Engineer: The target is a type VII secretion target from Mycolicibacterium.

Target sequence: MTEGDSVRIDPTVLREMANNDDAVIEKLMSARDKSSDIAAALTSYGPIMHQTKAAVNEILASRDHGYAARIAAHDTAAQELRNHANGVAEVEEVNVQELRLT

Starting minibinder: NLLEKDVKEDIKEFKQILKAAKIFKKEYKEGGDKKDKKEIKKILKVILELFLEVVKELKDPEKYVKGAKKIAEKLQKEFEKELLN

Analyst: All structures and binding effects here are computed predictions, not measurements.

Engineer: The first trial is Q16M, where binder Gln16 rests against target Ile59. Does it improve recognition?

Analyst: No, predicted recognition is about the same. Met16 keeps that contact and adds target Glu58 and Ser62, to no evident benefit. The starting design remains our reference, the best so far.

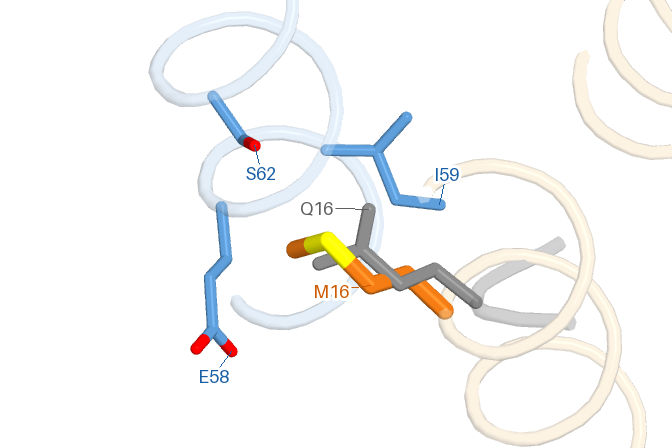
Q16M beside target Glu58, Ile59 and Ser62, with the old side chain gray, the new one orange and target residues blue. Throughout, dashed lines are the polar contacts of just the one model drawn; the text counts only contacts that most of the models share.

Engineer: Binder Glu27 touches target Met49 and Gln51, and hydrogen-bonds to Thr52 and the backbone of His50, Gln51 and Thr52. Suppose E27K were introduced?

Analyst: Binding would probably weaken greatly, so Glu27 stays. The variant cannot be placed reliably. A carboxylate can accept hydrogen bonds from backbone amides and lysine cannot, so an anchor is likely lost.

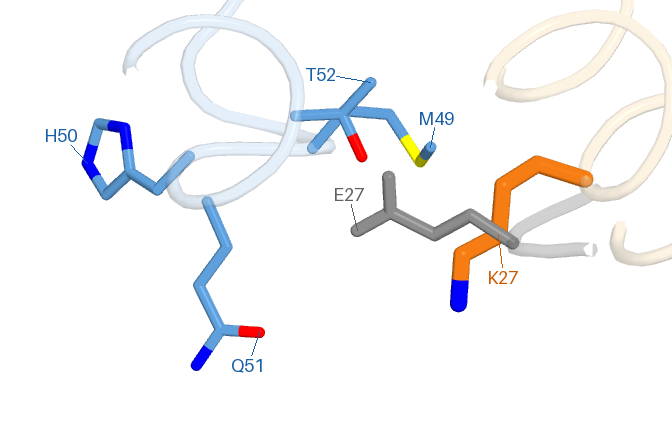
E27K with target Met49, His50, Gln51 and Thr52.

Engineer: Binder Glu9 lies against target Arg70. Does E9W bind less well than the reference?

Analyst: No, about as well in the prediction, and it is not adopted. Trp9 touches target Gly66 and Arg70, suggesting that negative charge is dispensable here.

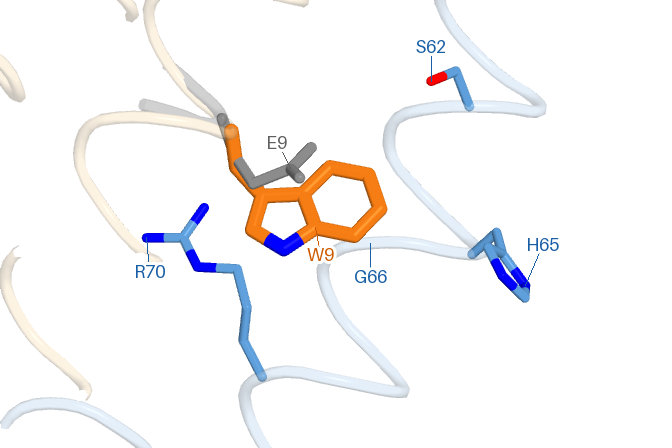
E9W with target Ser62, His65, Gly66 and Arg70.

Engineer: Predict how E9V, at that same contact with target Arg70, affects complex formation.

Analyst: It is predicted to be disfavoured, so Glu9 stays. Val9 has no consistent contact, and binder Glu53 loses its salt bridge to target Arg63. Valine may lack the reach of glutamate and tryptophan, and it suits helices less well.

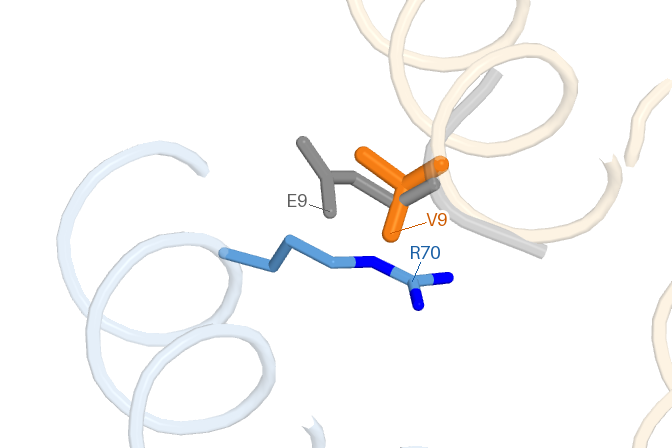
E9V with target Arg70.

Engineer: In the binder's second helix, Val46 meets target Ile38. Should V46I be considered a downgrade?

Analyst: No, a predicted upgrade, and it becomes the reference. Ile46 reaches target Leu42 as well as Ile38, so its extra carbon probably fills out a hydrophobic contact.

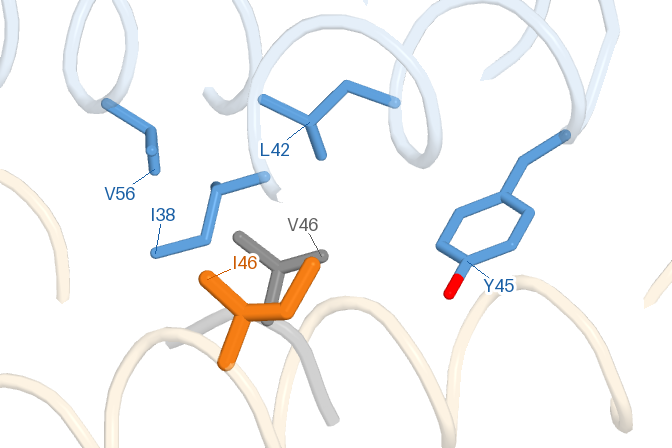
V46I with target Ile38, Leu42, Tyr45 and Val56.

Engineer: Next is E13M/K42L/L50W. Binder Glu13 forms a salt bridge with target Arg63, binder Lys42 leans on target Tyr45, and binder Leu50 grazes target Ile38, Val56 and Arg63. Does recognition improve?

Analyst: No, predicted recognition worsens sharply, and the set is dropped. Met13 touches target Arg63 without the salt bridge, Leu42 keeps target Tyr45, and Trp50 presses on target Val56, Ile59 and Leu60. Binder Ile17 and Asp60 lose target Ile59 and Lys27, respectively. Lost charge or added bulk could be responsible, but the effects cannot be separated.

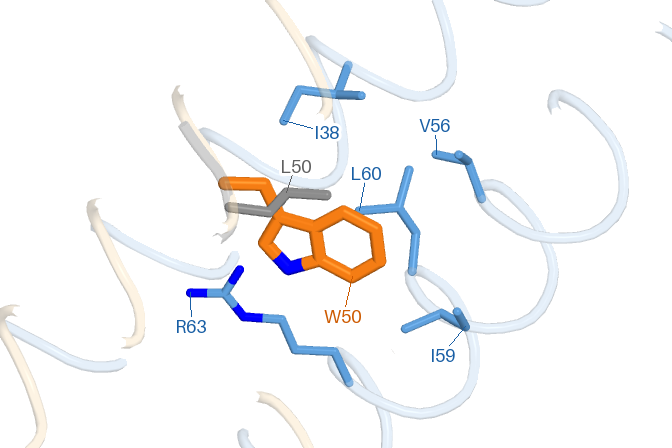
L50W with target Ile38, Val56, Ile59, Leu60 and Arg63.

Engineer: Binder Asp10 forms a salt bridge with target Arg70. What would happen with D10N?

Analyst: Binding is expected to weaken, so Asp10 stays. Asn10 only brushes that arginine. Since the side chains are similar in size, the missing charge is the likely cause.

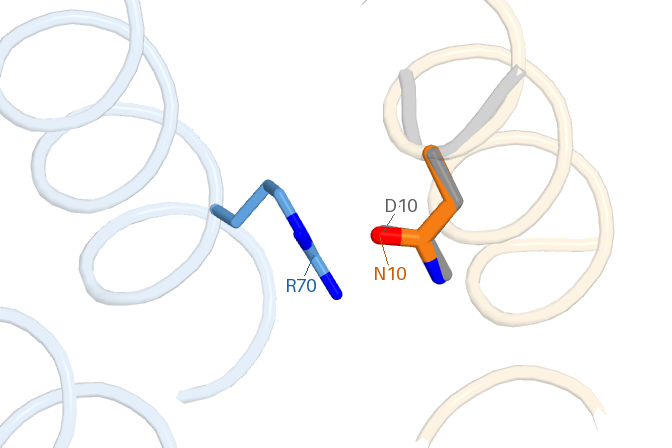
D10N with target Arg70.

Engineer: Binder Leu3, early in the first helix, has no lasting target contact. Does L3Y bind less well than the reference?

Analyst: No, it is predicted to bind better and is carried forward. Tyr3 hydrogen-bonds to target Asp21 and sits against His74, while binder Tyr64 gains a hydrogen bond to target Asn20. A ring tipped with a hydroxyl seems to suit this partly polar patch.

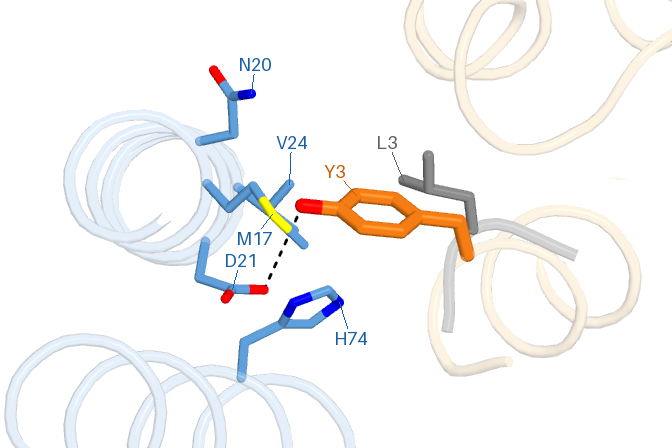
L3Y with target Met17, Asn20, Asp21, Val24 and His74.

Engineer: Predict the outcome of L2P/Y3A/E13I. Binder Leu2 touches target Ala73 and His74, binder Tyr3 has the contacts just described, and binder Glu13 pairs with target Arg63 and now hydrogen-bonds to Tyr67.

Analyst: Complex formation is predicted to be strongly disfavoured, so the reference stands. Pro2 keeps only target His74, Ala3 loses contact, and Ile13 meets target Ser62 and Arg63 without polar bonds. Among other shifts, binder Asp60 loses target Lys27. The bonds lost at binder positions 3 and 13 are plausible causes, though neither is isolated.

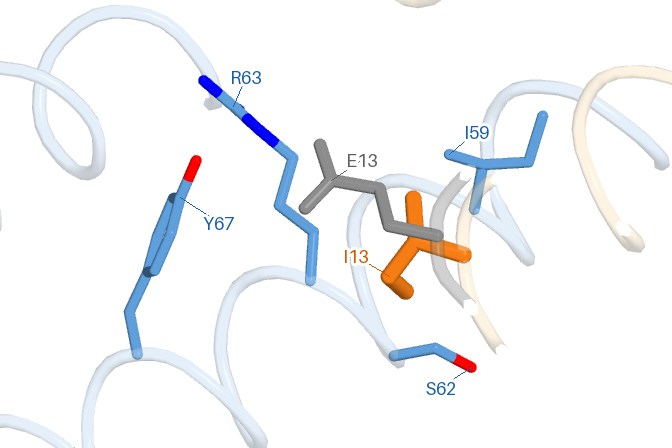
E13I with target Ile59, Ser62, Arg63 and Tyr67.

Engineer: Is L2P alone, replacing the leucine against target Ala73 and His74, a downgrade?

Analyst: No, essentially a lateral move in the prediction, and it is not adopted. Pro2 keeps both contacts, and is probably tolerated because it sits at the helix's start. Other contacts shift, and binder Asp10 loses its bridge to target Arg70, so that loss is not always costly.

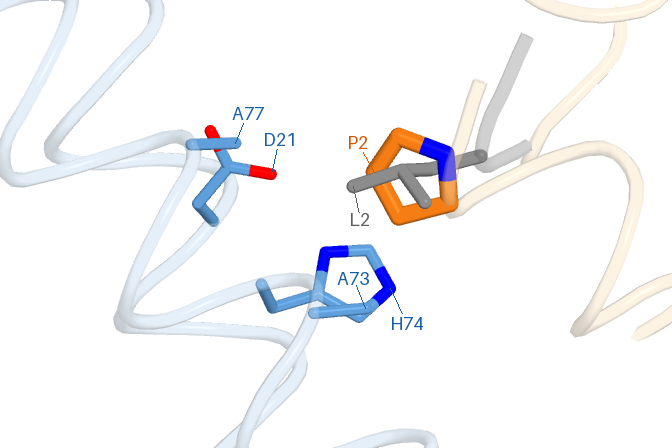
L2P with target Asp21, Ala73, His74 and Ala77.

Engineer: Binder Asp33 lies in a loop, without a stable target contact. Does D33E improve recognition?

Analyst: No, modelled recognition worsens, so Asp33 stays. Glu33 finds no partner either, while binder Glu13, Ile43 and Tyr64 lose interactions with target Tyr67, Leu42 and Asn20, respectively. The local contacts do not explain this.

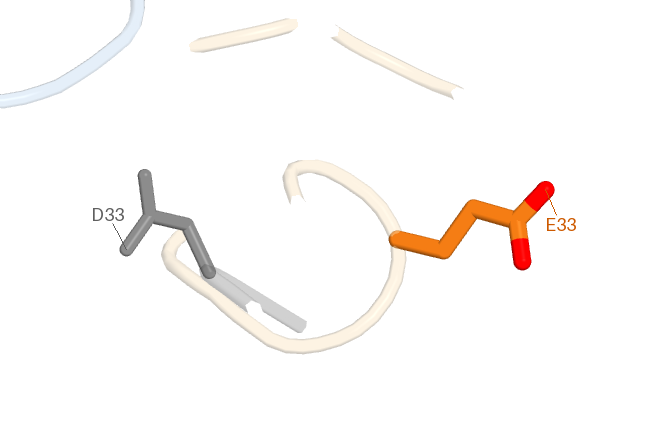
D33E, with the old binder laid onto the new pose and no target residue near enough to draw.

Engineer: Suppose E13D shortened the binder glutamate that engages target Arg63 and Tyr67. What would happen?

Analyst: Predicted binding weakens, and Glu13 stays. Asp13 keeps the salt bridge but loses the hydrogen bond to target Tyr67, and contacts shift elsewhere. Reach apparently matters here, and charge alone is not enough.

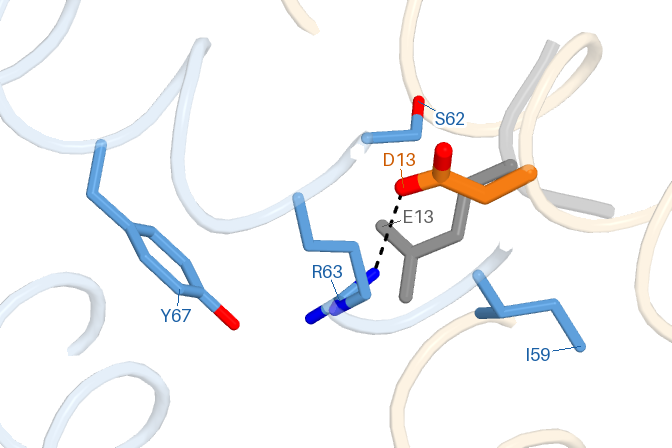
E13D with target Ile59, Ser62, Arg63 and Tyr67.

Engineer: Consider L2P/F24W/E57R. Binder Leu2 touches target Ala73 and His74, binder Phe24 rests on target Met49 and Thr52, and binder Glu57 has no regular partner. Does this variant bind less well?

Analyst: No, it is predicted to bind better and becomes the reference. Pro2 and Trp24 keep those contacts, and Trp24 adds a backbone hydrogen bond to target Thr52. Arg57 lies against target Leu28 and Tyr67 and hydrogen-bonds to the latter, despite the nearby positive charge of target Arg70. Binder Ile47 also gains target Val56. Since L2P alone is neutral, the gain probably involves one or both of the other replacements.

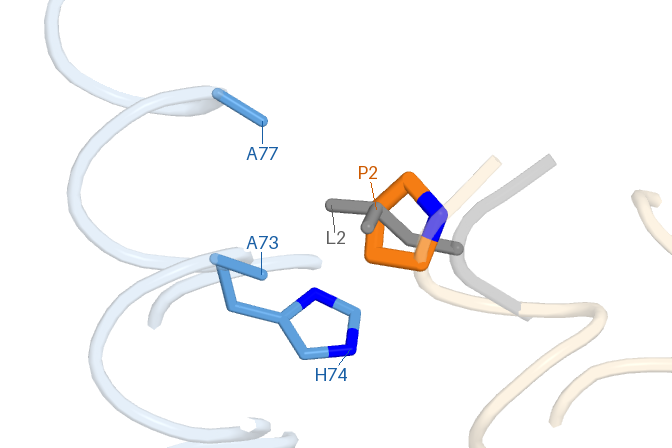
L2P with target Ala73, His74 and Ala77.

Engineer: Binder Asp36, in the loop, touches target Ile48. Predict the outcome of D36N.

Analyst: Complex formation is predicted to be essentially unaffected, and the reference stands. Asn36 keeps the contact, which apparently needs no charge.

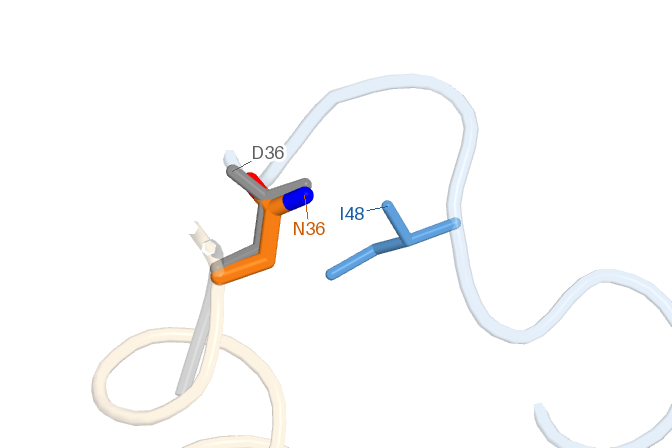
D36N with target Ile48.

Engineer: Binder Ile43 nestles against target Leu42, Tyr45 and Met49. Should I43V count as a downgrade?

Analyst: No, a predicted lateral move, so Ile43 stays. Val43 trades target Met49 for Thr52, and binder Ile46 picks up target Tyr45. That repacking may offset the smaller side chain.

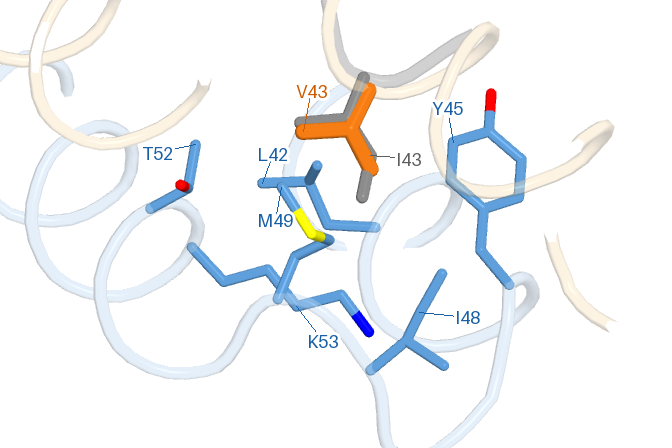
I43V with target Leu42, Tyr45, Ile48, Met49, Thr52 and Lys53.

Engineer: Binder Tyr3 engages target Asp21 and His74, binder Trp24 meets target Met49 and Thr52, and binder Arg57 reaches target Leu28 and Tyr67. Does Y3P/W24F/R57E improve recognition?

Analyst: No, predicted recognition is far worse, and the set is dropped. Pro3 and Glu57 make no sustained contact, Phe24 keeps its packing without the hydrogen bond, and binder Glu13 loses its bond to target Tyr67. Undoing earlier gains likely explains the fall, though no single replacement can be blamed.

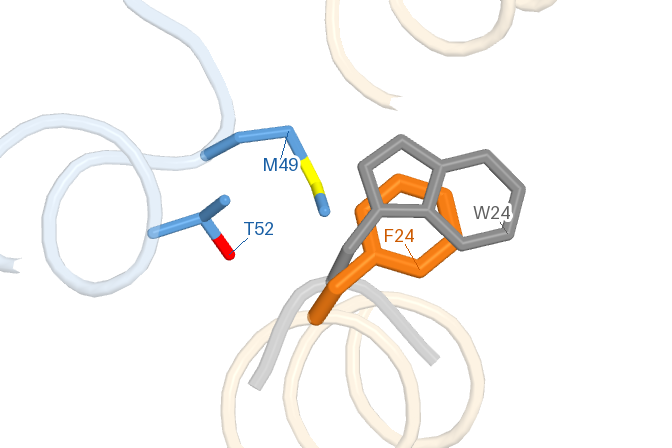
W24F with target Met49 and Thr52.

Engineer: Which design is best overall?

Analyst: The one carrying L2P/L3Y/F24W/V46I/E57R. It is predicted to bind far better than the start, with a confidently modelled interface.

Final sequence: NPYEKDVKEDIKEFKQILKAAKIWKKEYKEGGDKKDKKEIKKILKIILELFLEVVKRLKDPEKYVKGAKKIAEKLQKEFEKELLN

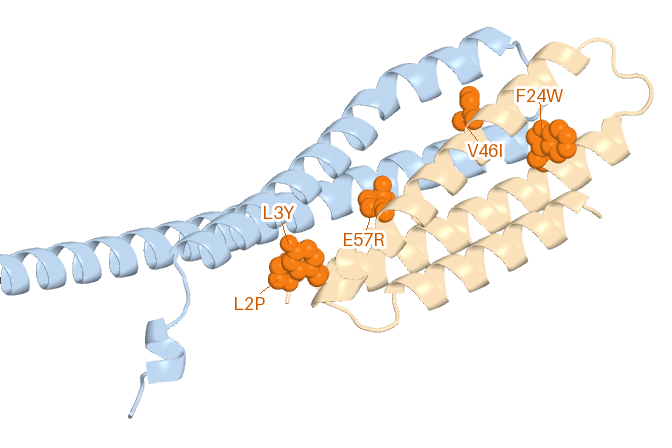
The final complex, with the target pale blue, the binder pale orange and side chains that differ from the start as orange spheres.

Engineer: What does this target want from a binder?

Analyst: The predictions favour well-placed acids on the binder's first helix: Glu27 for the target backbone from His50 to Thr52, Asp10 near target Arg70, and Glu13, long enough to reach target Arg63 and Tyr67. They also favour binder Tyr3 against target Asp21 and His74, and hydrophobic Ile46 against target Ile38 and Leu42. Binder Trp24 and Arg57 are favoured in combination with Pro2, their separate shares unknown.

Binder positions 2, 16, 36 and 43 tolerate the replacements tried, and position 9 accepts tryptophan but not valine. The predictions argue against reversing the charge at 27, neutralising 10, shortening 13, lengthening Asp33, or combining replacements that strip the polar bonds from Tyr3 or Glu13.